Designing an antibody against a stress-response A/B barrel protein

The target is a stress-response A/B barrel domain-containing protein from Betaproteobacteria, possibly a single domain of it: MFVHLVLIRLKTGITRADPRVPAWEAKFAALKHECAGIVRFECGWNVTDRPIAYDFGIDMAFATHADLVAYGPHPAHQEVVALLREIAEWVICDYEAPDA

The starting binder is an antibody Fv: VH: DVQLQESGPSLVKPSQTLSLTCSVTGDSITRRPWSWIRKFPGNRLEYMGYVAFDGEIGYNPSLKSRISITRDTSKNQYYLDLNSVTTEDTATYYCANGALQYWGQGTLVTVSA VL: DIVLTQSPATLSVTPGNSVSLSCRASQSNLASSHWYQQKSHESPRLLIKFNNILESGIPSRFSGSGSGTDFTLSINSVETEDFGMYFCQQRIGTTVTFGGGTKLEIK

Computed backbone of the complex, before any changes:
Amino acid sequence: MFVHLVLIRLKTGITRADPRVPAWEAKFAALKHECAGIVRFECGWNVTDRPIAYDFGIDMAFATHADLVAYGPHPAHQEVVALLREIAEWVICDYEAPDA
Amino acid sequence: DVQLQESGPSLVKPSQTLSLTCSVTGDSITRRPWSWIRKFPGNRLEYMGYVAFDGEIGYNPSLKSRISITRDTSKNQYYLDLNSVTTEDTATYYCANGALQYWGQGTLVTVSA
Amino acid sequence: DIVLTQSPATLSVTPGNSVSLSCRASQSNLASSHWYQQKSHESPRLLIKFNNILESGIPSRFSGSGSGTDFTLSINSVETEDFGMYFCQQRIGTTVTFGGGTKLEIK
Repeated sequence: MFVHLVLIRLKTGITRADPRVPAWEAKFAALKHECAGIVRFECGWNVTDRPIAYDFGIDMAFATHADLVAYGPHPAHQEVVALLREIAEWVICDYEAPDA
Repeated sequence: DVQLQESGPSLVKPSQTLSLTCSVTGDSITRRPWSWIRKFPGNRLEYMGYVAFDGEIGYNPSLKSRISITRDTSKNQYYLDLNSVTTEDTATYYCANGALQYWGQGTLVTVSA
Repeated sequence: DIVLTQSPATLSVTPGNSVSLSCRASQSNLASSHWYQQKSHESPRLLIKFNNILESGIPSRFSGSGSGTDFTLSINSVETEDFGMYFCQQRIGTTVTFGGGTKLEIK
């Protein structure tokens, strides 16, 4: 399987009270219903107080490399990214792992 | 190509359980979420609920006490059970994928004494 | 809860003319509108996804536009096979809502 890890940090001055944050969360949750090939779909808000900690983590996985590649340009994903760009910065790590 | 087909009874008596099967070909039901939708007389569409790739279930709140969606991955099928039906549940029932791109042809279910 | 109000309920048109169908959301949650056609005795057919993306195999005379609370399906030069019901749809998280529909009929 192909793991897609994303670490998200809200921009300075943006908190979870900003209405774009729950709007983004809803668009992200919709991806589970709109994209093919997903075999893991987990996420959550940071619960620690460390200088290097990001604010939100995404742990997704795809059955095939082609599914991961198709996810990038998928219209639902592009809408998620467009909204995320207004409120946050993020980093990605994509790697192959043994099937569960 | 993904194809879906509904099957089940066309007539159900009030107070009984309406039970439908969706048979999926051209893809594994573990690769996508799958949904049930119904169309009432008068052309009103209602989303009923889904089963996700991991088996997670979600229901329309208006139906939550009466609806059950299940799947059998070995048969590549998923199911709708709607309990305690009334004549208000008379509709054409559709299965579809989560993105609502691929639809079955629909099955009319009439609830009548 | 989002309510999608489609107008008009019925639209009569002479083939060859162009039409616009309206879908209004009761509030904006930055949700996109999707559009479906349903002819008599057929299943819903996806036409437009994510406001303005034409589904594969759908004629280019169909187009979509809008954002916020106001969304439009346009049919340039209506053909006889286009008559039927048209529905808008939105998803917010796991919630899916359909509009009440517009019937497109021959004038």

Binder residues are marked heavy or light and numbered sequentially along each chain, without an antibody numbering scheme. All others belong to the target.

The site runs from a helical stretch bearing Lys27, Lys32, His33 and Glu34, through a loop around Gly37, into a strand at Val39 to Phe41. It also includes a helical surface formed by Pro75, Ala76, Glu79 and Leu83. At the start, the heavy chain covers Lys32, the loop and the strand, the light chain covers most of the helical surface, and they meet at His33. Every structure and binding effect here is computed, and none is measured.

Trial 1. Problem: What happens when light Leu30Met in CDR-L1 is combined with light Gly93Ala in CDR-L3? Solution: The pair ranks higher and is carried forward. Light Met30 keeps the leucine's contact with Leu83 and its backbone hydrogen bond to Lys27, and also reaches Ala23. Light Ala93 rests against Ala26, which glycine only grazed. Both plausibly cover more nonpolar helix surface, but their contributions cannot be separated.

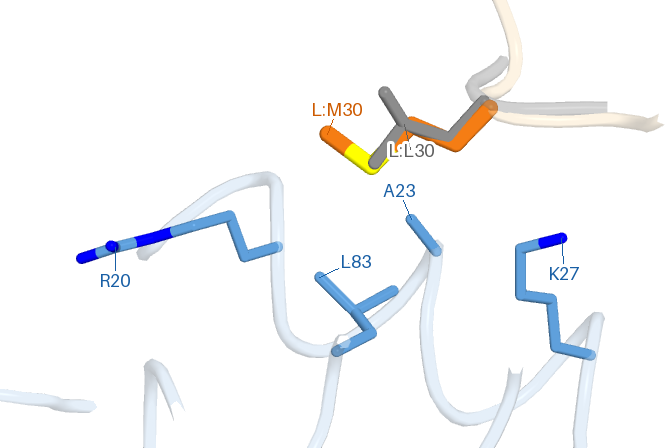
Light Leu30Met beside Arg20, Ala23, Lys27 and Leu83, with the old side chain gray, the new one orange and the target's residues blue. The close-ups each come from a single predicted structure, whose polar contacts are dashed; some don't hold up in repeat predictions, and the text doesn't count them.

Trial 2. Problem: How does light Ser32Gly, in CDR-L1, fare? Solution: It ranks far lower than the best design so far. The serine hydrogen-bonds to Glu79, while the glycine variant cannot be placed reliably on the target. Losing the hydroxyl and loosening the loop could both be responsible.

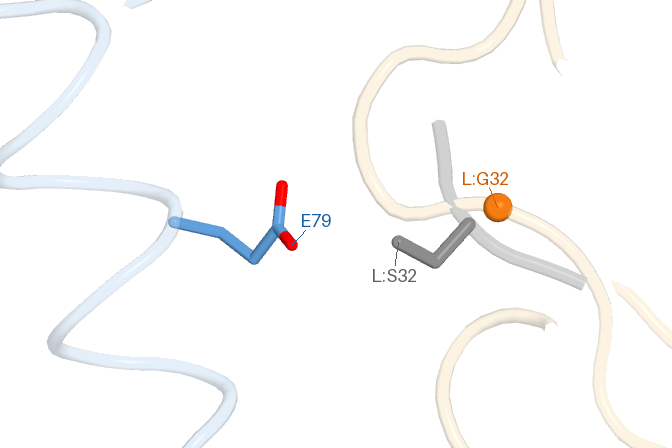
Light Ser32Gly with Glu79.

Trial 3. Problem: What does heavy Pro33Ile do in CDR-H1? Solution: The design ranks higher and becomes the best so far. Proline touched His33, and isoleucine touches Lys32 as well. Elsewhere, light Arg91 gains a hydrogen bond to His33 and heavy Phe53 loses Phe41. The benefit may come from the added contacts or from freeing the backbone of proline's ring.

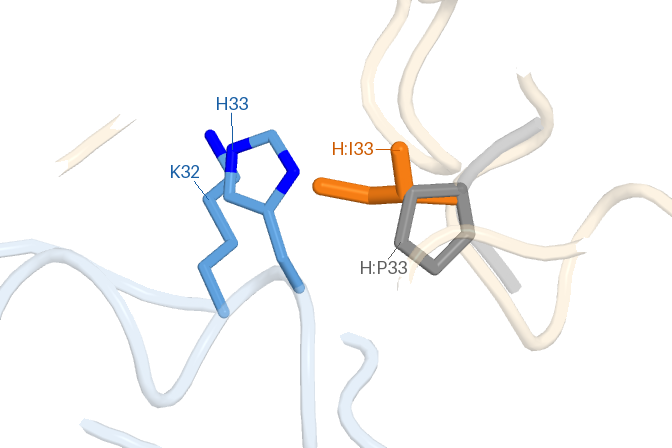
Heavy Pro33Ile with Lys32 and His33.

Trial 4. Problem: Where does heavy Phe53Leu, in CDR-H2, leave the design? Solution: It ranks about level and is not kept. The ring lay across Lys32, Ile38 and Val39, whereas leucine retains only Val39. Heavy Asp54 loses its salt bridge to Lys32 and light Phe50 leaves His74, while heavy Arg32 gains Ala36 and light Met30 gains Arg20. These changes may offset one another.

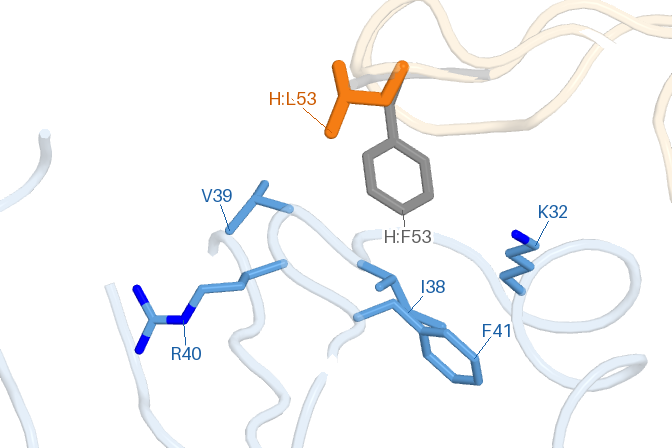
Heavy Phe53Leu with Lys32 and Ile38 through Phe41.

Trial 5. Problem: What is the effect of light Ser32Asn in CDR-L1? Solution: This substitution ranks lower. Asparagine still hydrogen-bonds to Glu79, and light Phe50 and light Arg91 gain packing against Glu34, so the contacts do not explain the drop. Taken with glycine, the result suggests that serine's compact size matters along with its hydrogen bond.

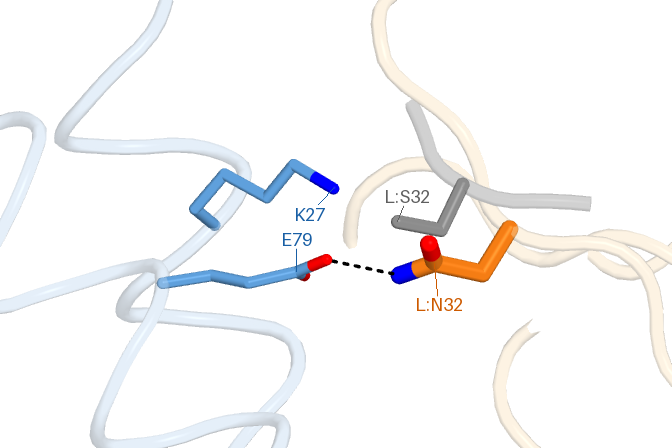
Light Ser32Asn with Lys27 and Glu79.

Trial 6. Problem: How does the design respond to heavy Tyr50Met in CDR-H2? Solution: It ranks lower. Both side chains lie against His33, so the contact itself survives. A flat, rigid aromatic ring probably supports the histidine better than a flexible chain does.

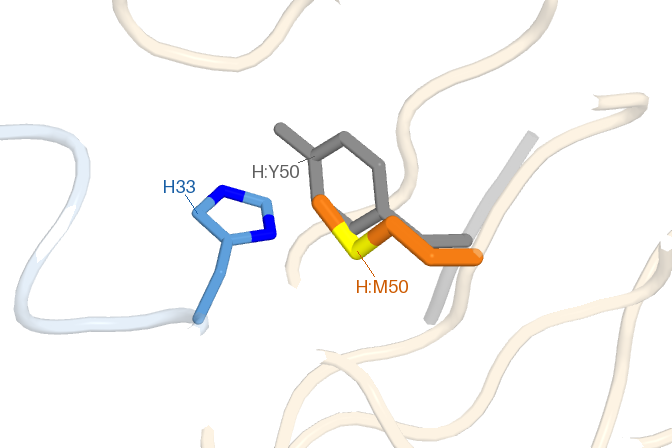
Heavy Tyr50Met with His33.

Trial 7. Problem: What follows from heavy Ala99Lys in CDR-H3? Solution: The variant ranks far lower. Alanine touches Glu34 and makes a backbone-to-backbone hydrogen bond with His33. Lysine keeps the Glu34 contact but loses the bond, and forms no salt bridge despite its charge. Its bulk may push the backbones apart.

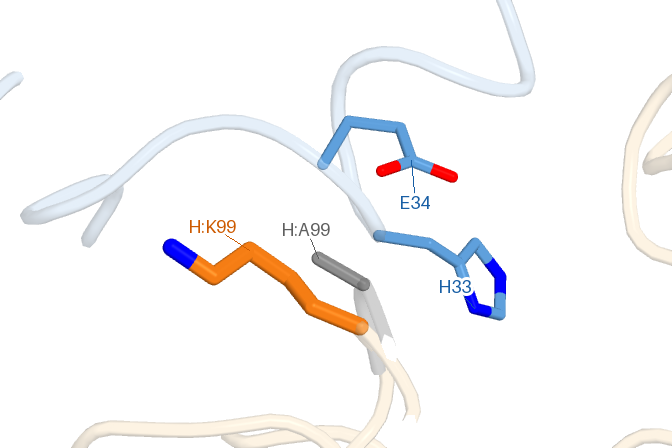
Heavy Ala99Lys with His33 and Glu34.

Trial 8. Problem: What about heavy Ala99Thr at the same CDR-H3 position? Solution: Threonine also ranks far below the best design so far. The Glu34 contact remains and light Arg91 gains packing there, but the backbone bond to His33 again disappears. A long charged residue and a short branched one thus share the same loss, suggesting that this close approach needs a very small side chain.

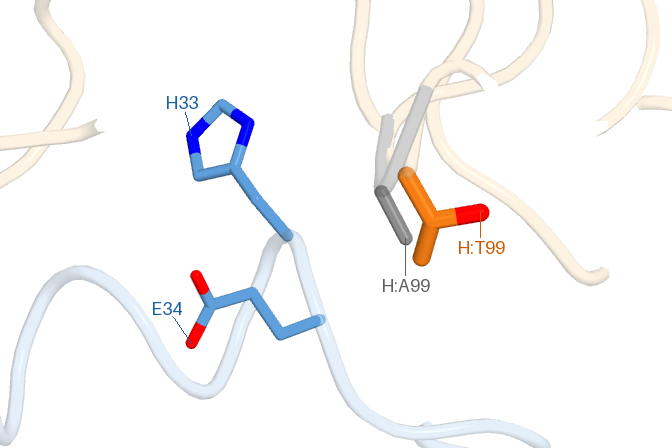
Heavy Ala99Thr with His33 and Glu34.

Trial 9. Problem: How does heavy Tyr50Leu, in CDR-H2, compare? Solution: It ranks far lower. Tyrosine rests against His33, but with leucine the modelled complex is too uncertain for its contacts to be read. As with methionine, being hydrophobic seems insufficient, and a branched side chain may imitate the ring even less well.

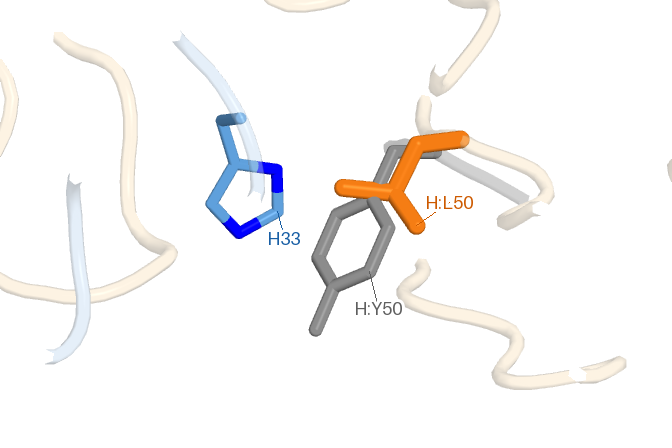
Heavy Tyr50Leu with His33.

Trial 10. Problem: What does heavy Phe53Met bring to CDR-H2? Solution: The ranking is about unchanged, so phenylalanine stays. Methionine touches Ile38 but gives up Lys32 and Val39. As with leucine here, heavy Asp54 loses its salt bridge to Lys32 and heavy Arg32 gains Ala36. This patch appears to accept several hydrophobic shapes.

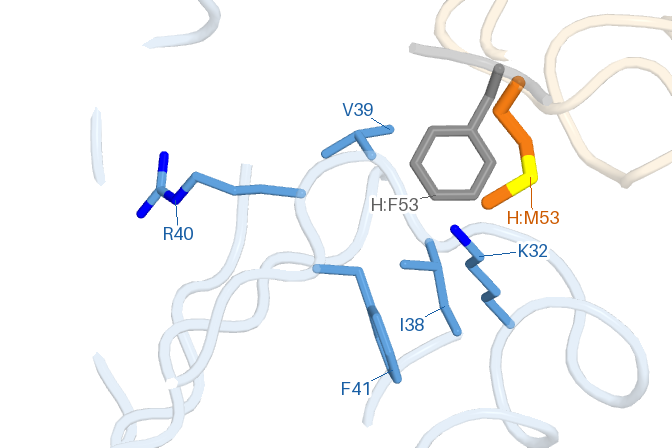
Heavy Phe53Met with Lys32 and Ile38 through Phe41.

Trial 11. Problem: What happens with light Phe50Lys in CDR-L2? Solution: The design ranks far lower. Phenylalanine covers His74, Pro75 and Ala76. Lysine keeps Ala76, lies along Glu79 and forms salt bridges with Glu34 and Glu79, while light Arg91 loses its own bridge to Glu34. The new charge pairs apparently do not repay the lost ring packing and the competition with that arginine.

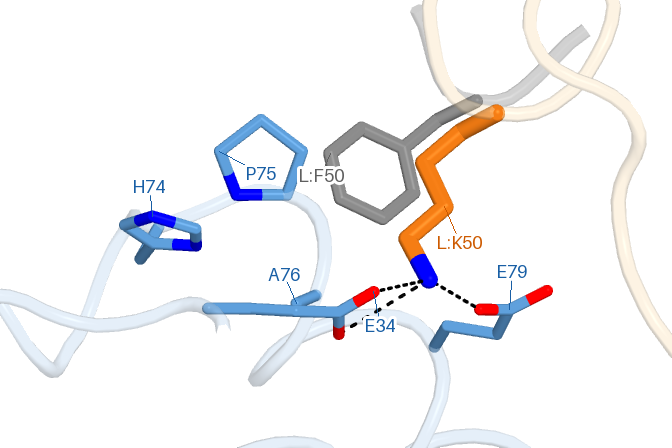
Light Phe50Lys with Glu34, His74, Pro75, Ala76 and Glu79.

Trial 12. Problem: How do heavy Phe53Ile in CDR-H2 and light Phe50Trp in CDR-L2 fare together? Solution: Together they rank far lower. Heavy Ile53 keeps Ile38 and Val39 but leaves Lys32, which also loses its salt bridge with heavy Asp54. Light Trp50 keeps Pro75 and Ala76, trading His74 for Glu34 and Glu79. The earlier tolerance at heavy 53 hints that the bulky tryptophan crowds the glutamates, but neither substitution is tested alone.

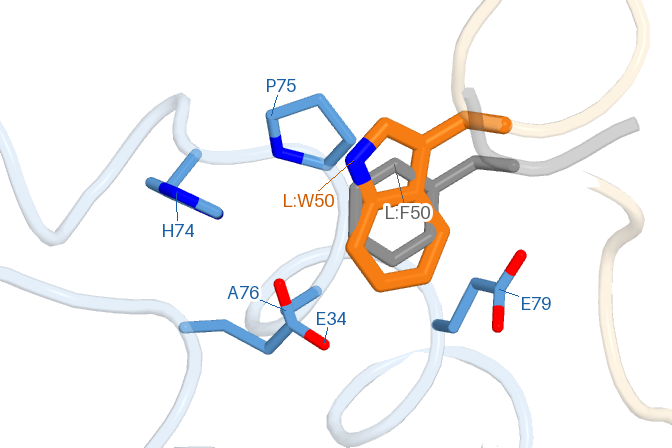
Light Phe50Trp with Glu34, His74, Pro75, Ala76 and Glu79.

Trial 13. Problem: What is the result of heavy Tyr50Gly in CDR-H2? Solution: Glycine ranks far lower, and no dependable binding arrangement emerges. It has no side chain to offer His33. Since methionine and leucine also fall short, tyrosine's ring probably supports the histidine, the surrounding antibody loops, or both.

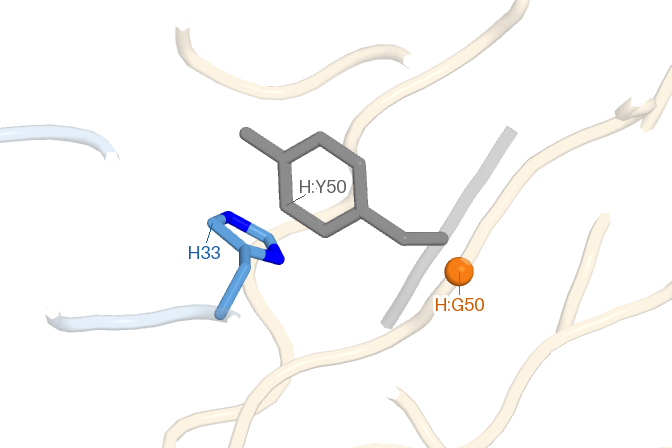
Heavy Tyr50Gly with His33.

Trial 14. Problem: What does heavy Arg32Tyr do in CDR-H1? Solution: It ranks about the same and is not carried forward. Arginine only brushes Ala36, while tyrosine settles against it. Neither the closer contact nor the lost charge seems to matter much here.

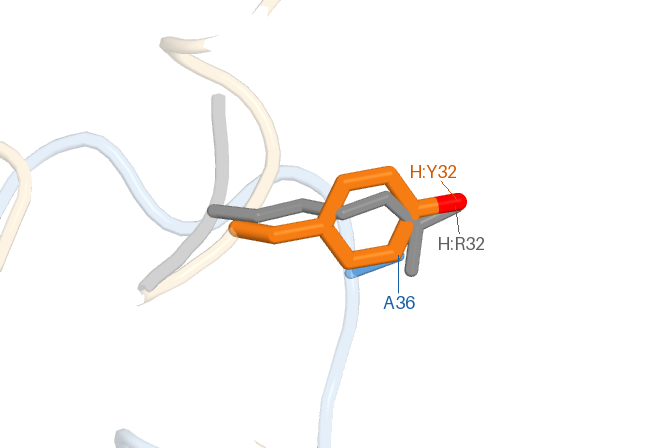
Heavy Arg32Tyr with Ala36.

Trial 15. Problem: Where does heavy Ile33Ala, in CDR-H1, place the design? Solution: It ranks higher and becomes the best design so far. Alanine keeps His33 and gives up Lys32, which heavy Ala52 now touches. Heavy Arg32 gains Ala36 and heavy Phe53 regains Phe41, although light Phe50 leaves His74 and light Arg91 loses its hydrogen bond to His33. The smaller side chain may let the heavy loops sit closer. Both isoleucine and alanine improve on proline, so removing its ring may matter more than adding bulk.

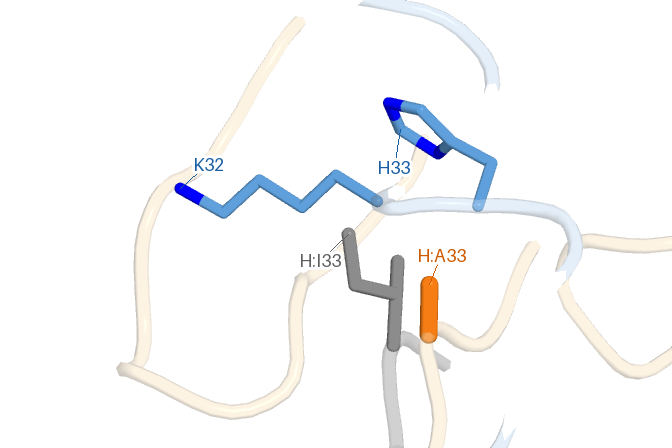
Heavy Ile33Ala with Lys32 and His33.

Trial 16. Problem: What comes of pairing light Arg91His with light Thr94Ile in CDR-L3? Solution: The combination ranks far lower. Light His91 still touches the target's His33 but loses the arginine's Ala30 contact and its salt bridge to Glu34. Light Ile94 only skims His33, where threonine sat snugly. Histidine is shorter than arginine and usually uncharged, which could contribute, but the blame cannot be divided.

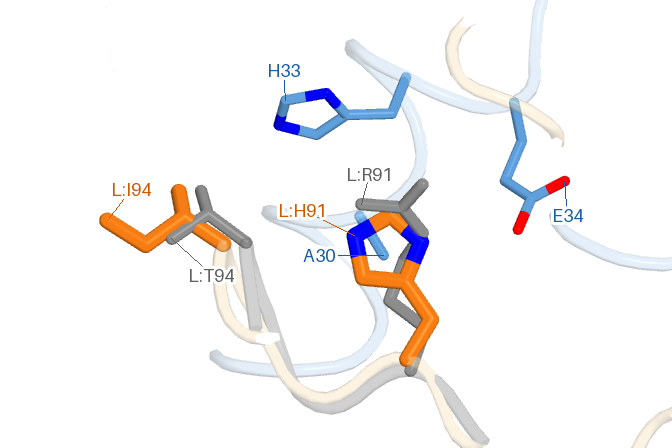
Light Arg91His and light Thr94Ile with Ala30, His33 and Glu34.

Trial 17. Problem: How does light Arg91Thr, in CDR-L3, do on its own? Solution: It ranks lower. Threonine scarcely reaches Ala30 and loses both the His33 contact and the Glu34 salt bridge. Arginine probably suits this spot because its long stem lies along the helix while its charged tip meets the glutamate.

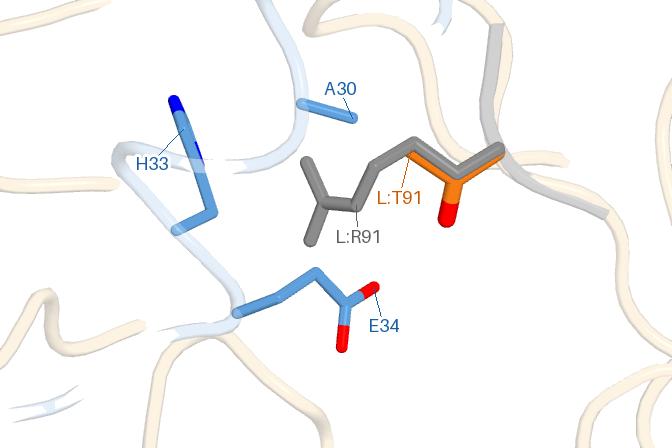
Light Arg91Thr with Ala30, His33 and Glu34.

The best design overall comes from trial 15 and carries light Leu30Met, light Gly93Ala and heavy Pro33Ala, the last reached by way of isoleucine. It ranks far higher than the start, and its interface is predicted with confidence: VH: DVQLQESGPSLVKPSQTLSLTCSVTGDSITRRAWSWIRKFPGNRLEYMGYVAFDGEIGYNPSLKSRISITRDTSKNQYYLDLNSVTTEDTATYYCANGALQYWGQGTLVTVSA VL: DIVLTQSPATLSVTPGNSVSLSCRASQSNMASSHWYQQKSHESPRLLIKFNNILESGIPSRFSGSGSGTDFTLSINSVETEDFGMYFCQQRIATTVTFGGGTKLEIK

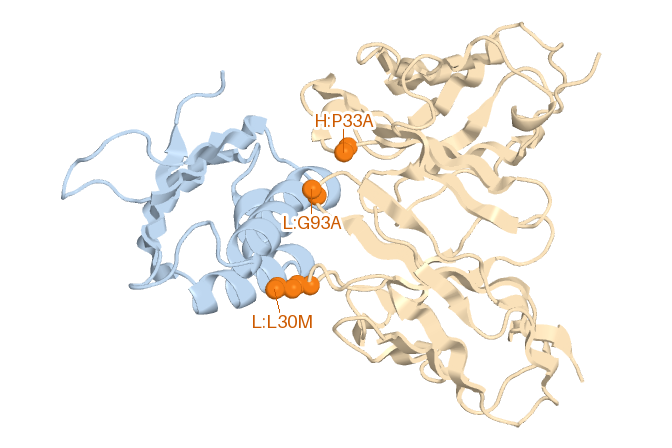
The final complex, with the target pale blue, the binder pale orange and side chains that differ from the start as orange spheres.

The predictions favor a close fit around His33 and Glu34: tyrosine at heavy 50, alanine at heavy 33, alanine at heavy 99 to preserve the backbone hydrogen bond, and a long, positive arginine at light 91. On the helical surface, they favor a small hydrogen-bonding serine at light 32 for Glu79, phenylalanine at light 50 over Pro75 and Ala76, and the nonpolar pair of light Met30 and light Ala93 against Ala23, Ala26 and Leu83.

Heavy 53 accepts phenylalanine, leucine or methionine, and heavy 32 accepts arginine or tyrosine. The final model also pairs heavy Arg31 with Asp67, and heavy Asp54 and heavy Glu56 with Lys32, though none of these binder residues is varied.

The predictions argue against enlarging heavy 99, removing the ring at heavy 50, shortening light 91, putting glycine or asparagine at light 32, and placing lysine at light 50. On this target, new salt bridges or extra contacts are not enough by themselves to raise predicted binding.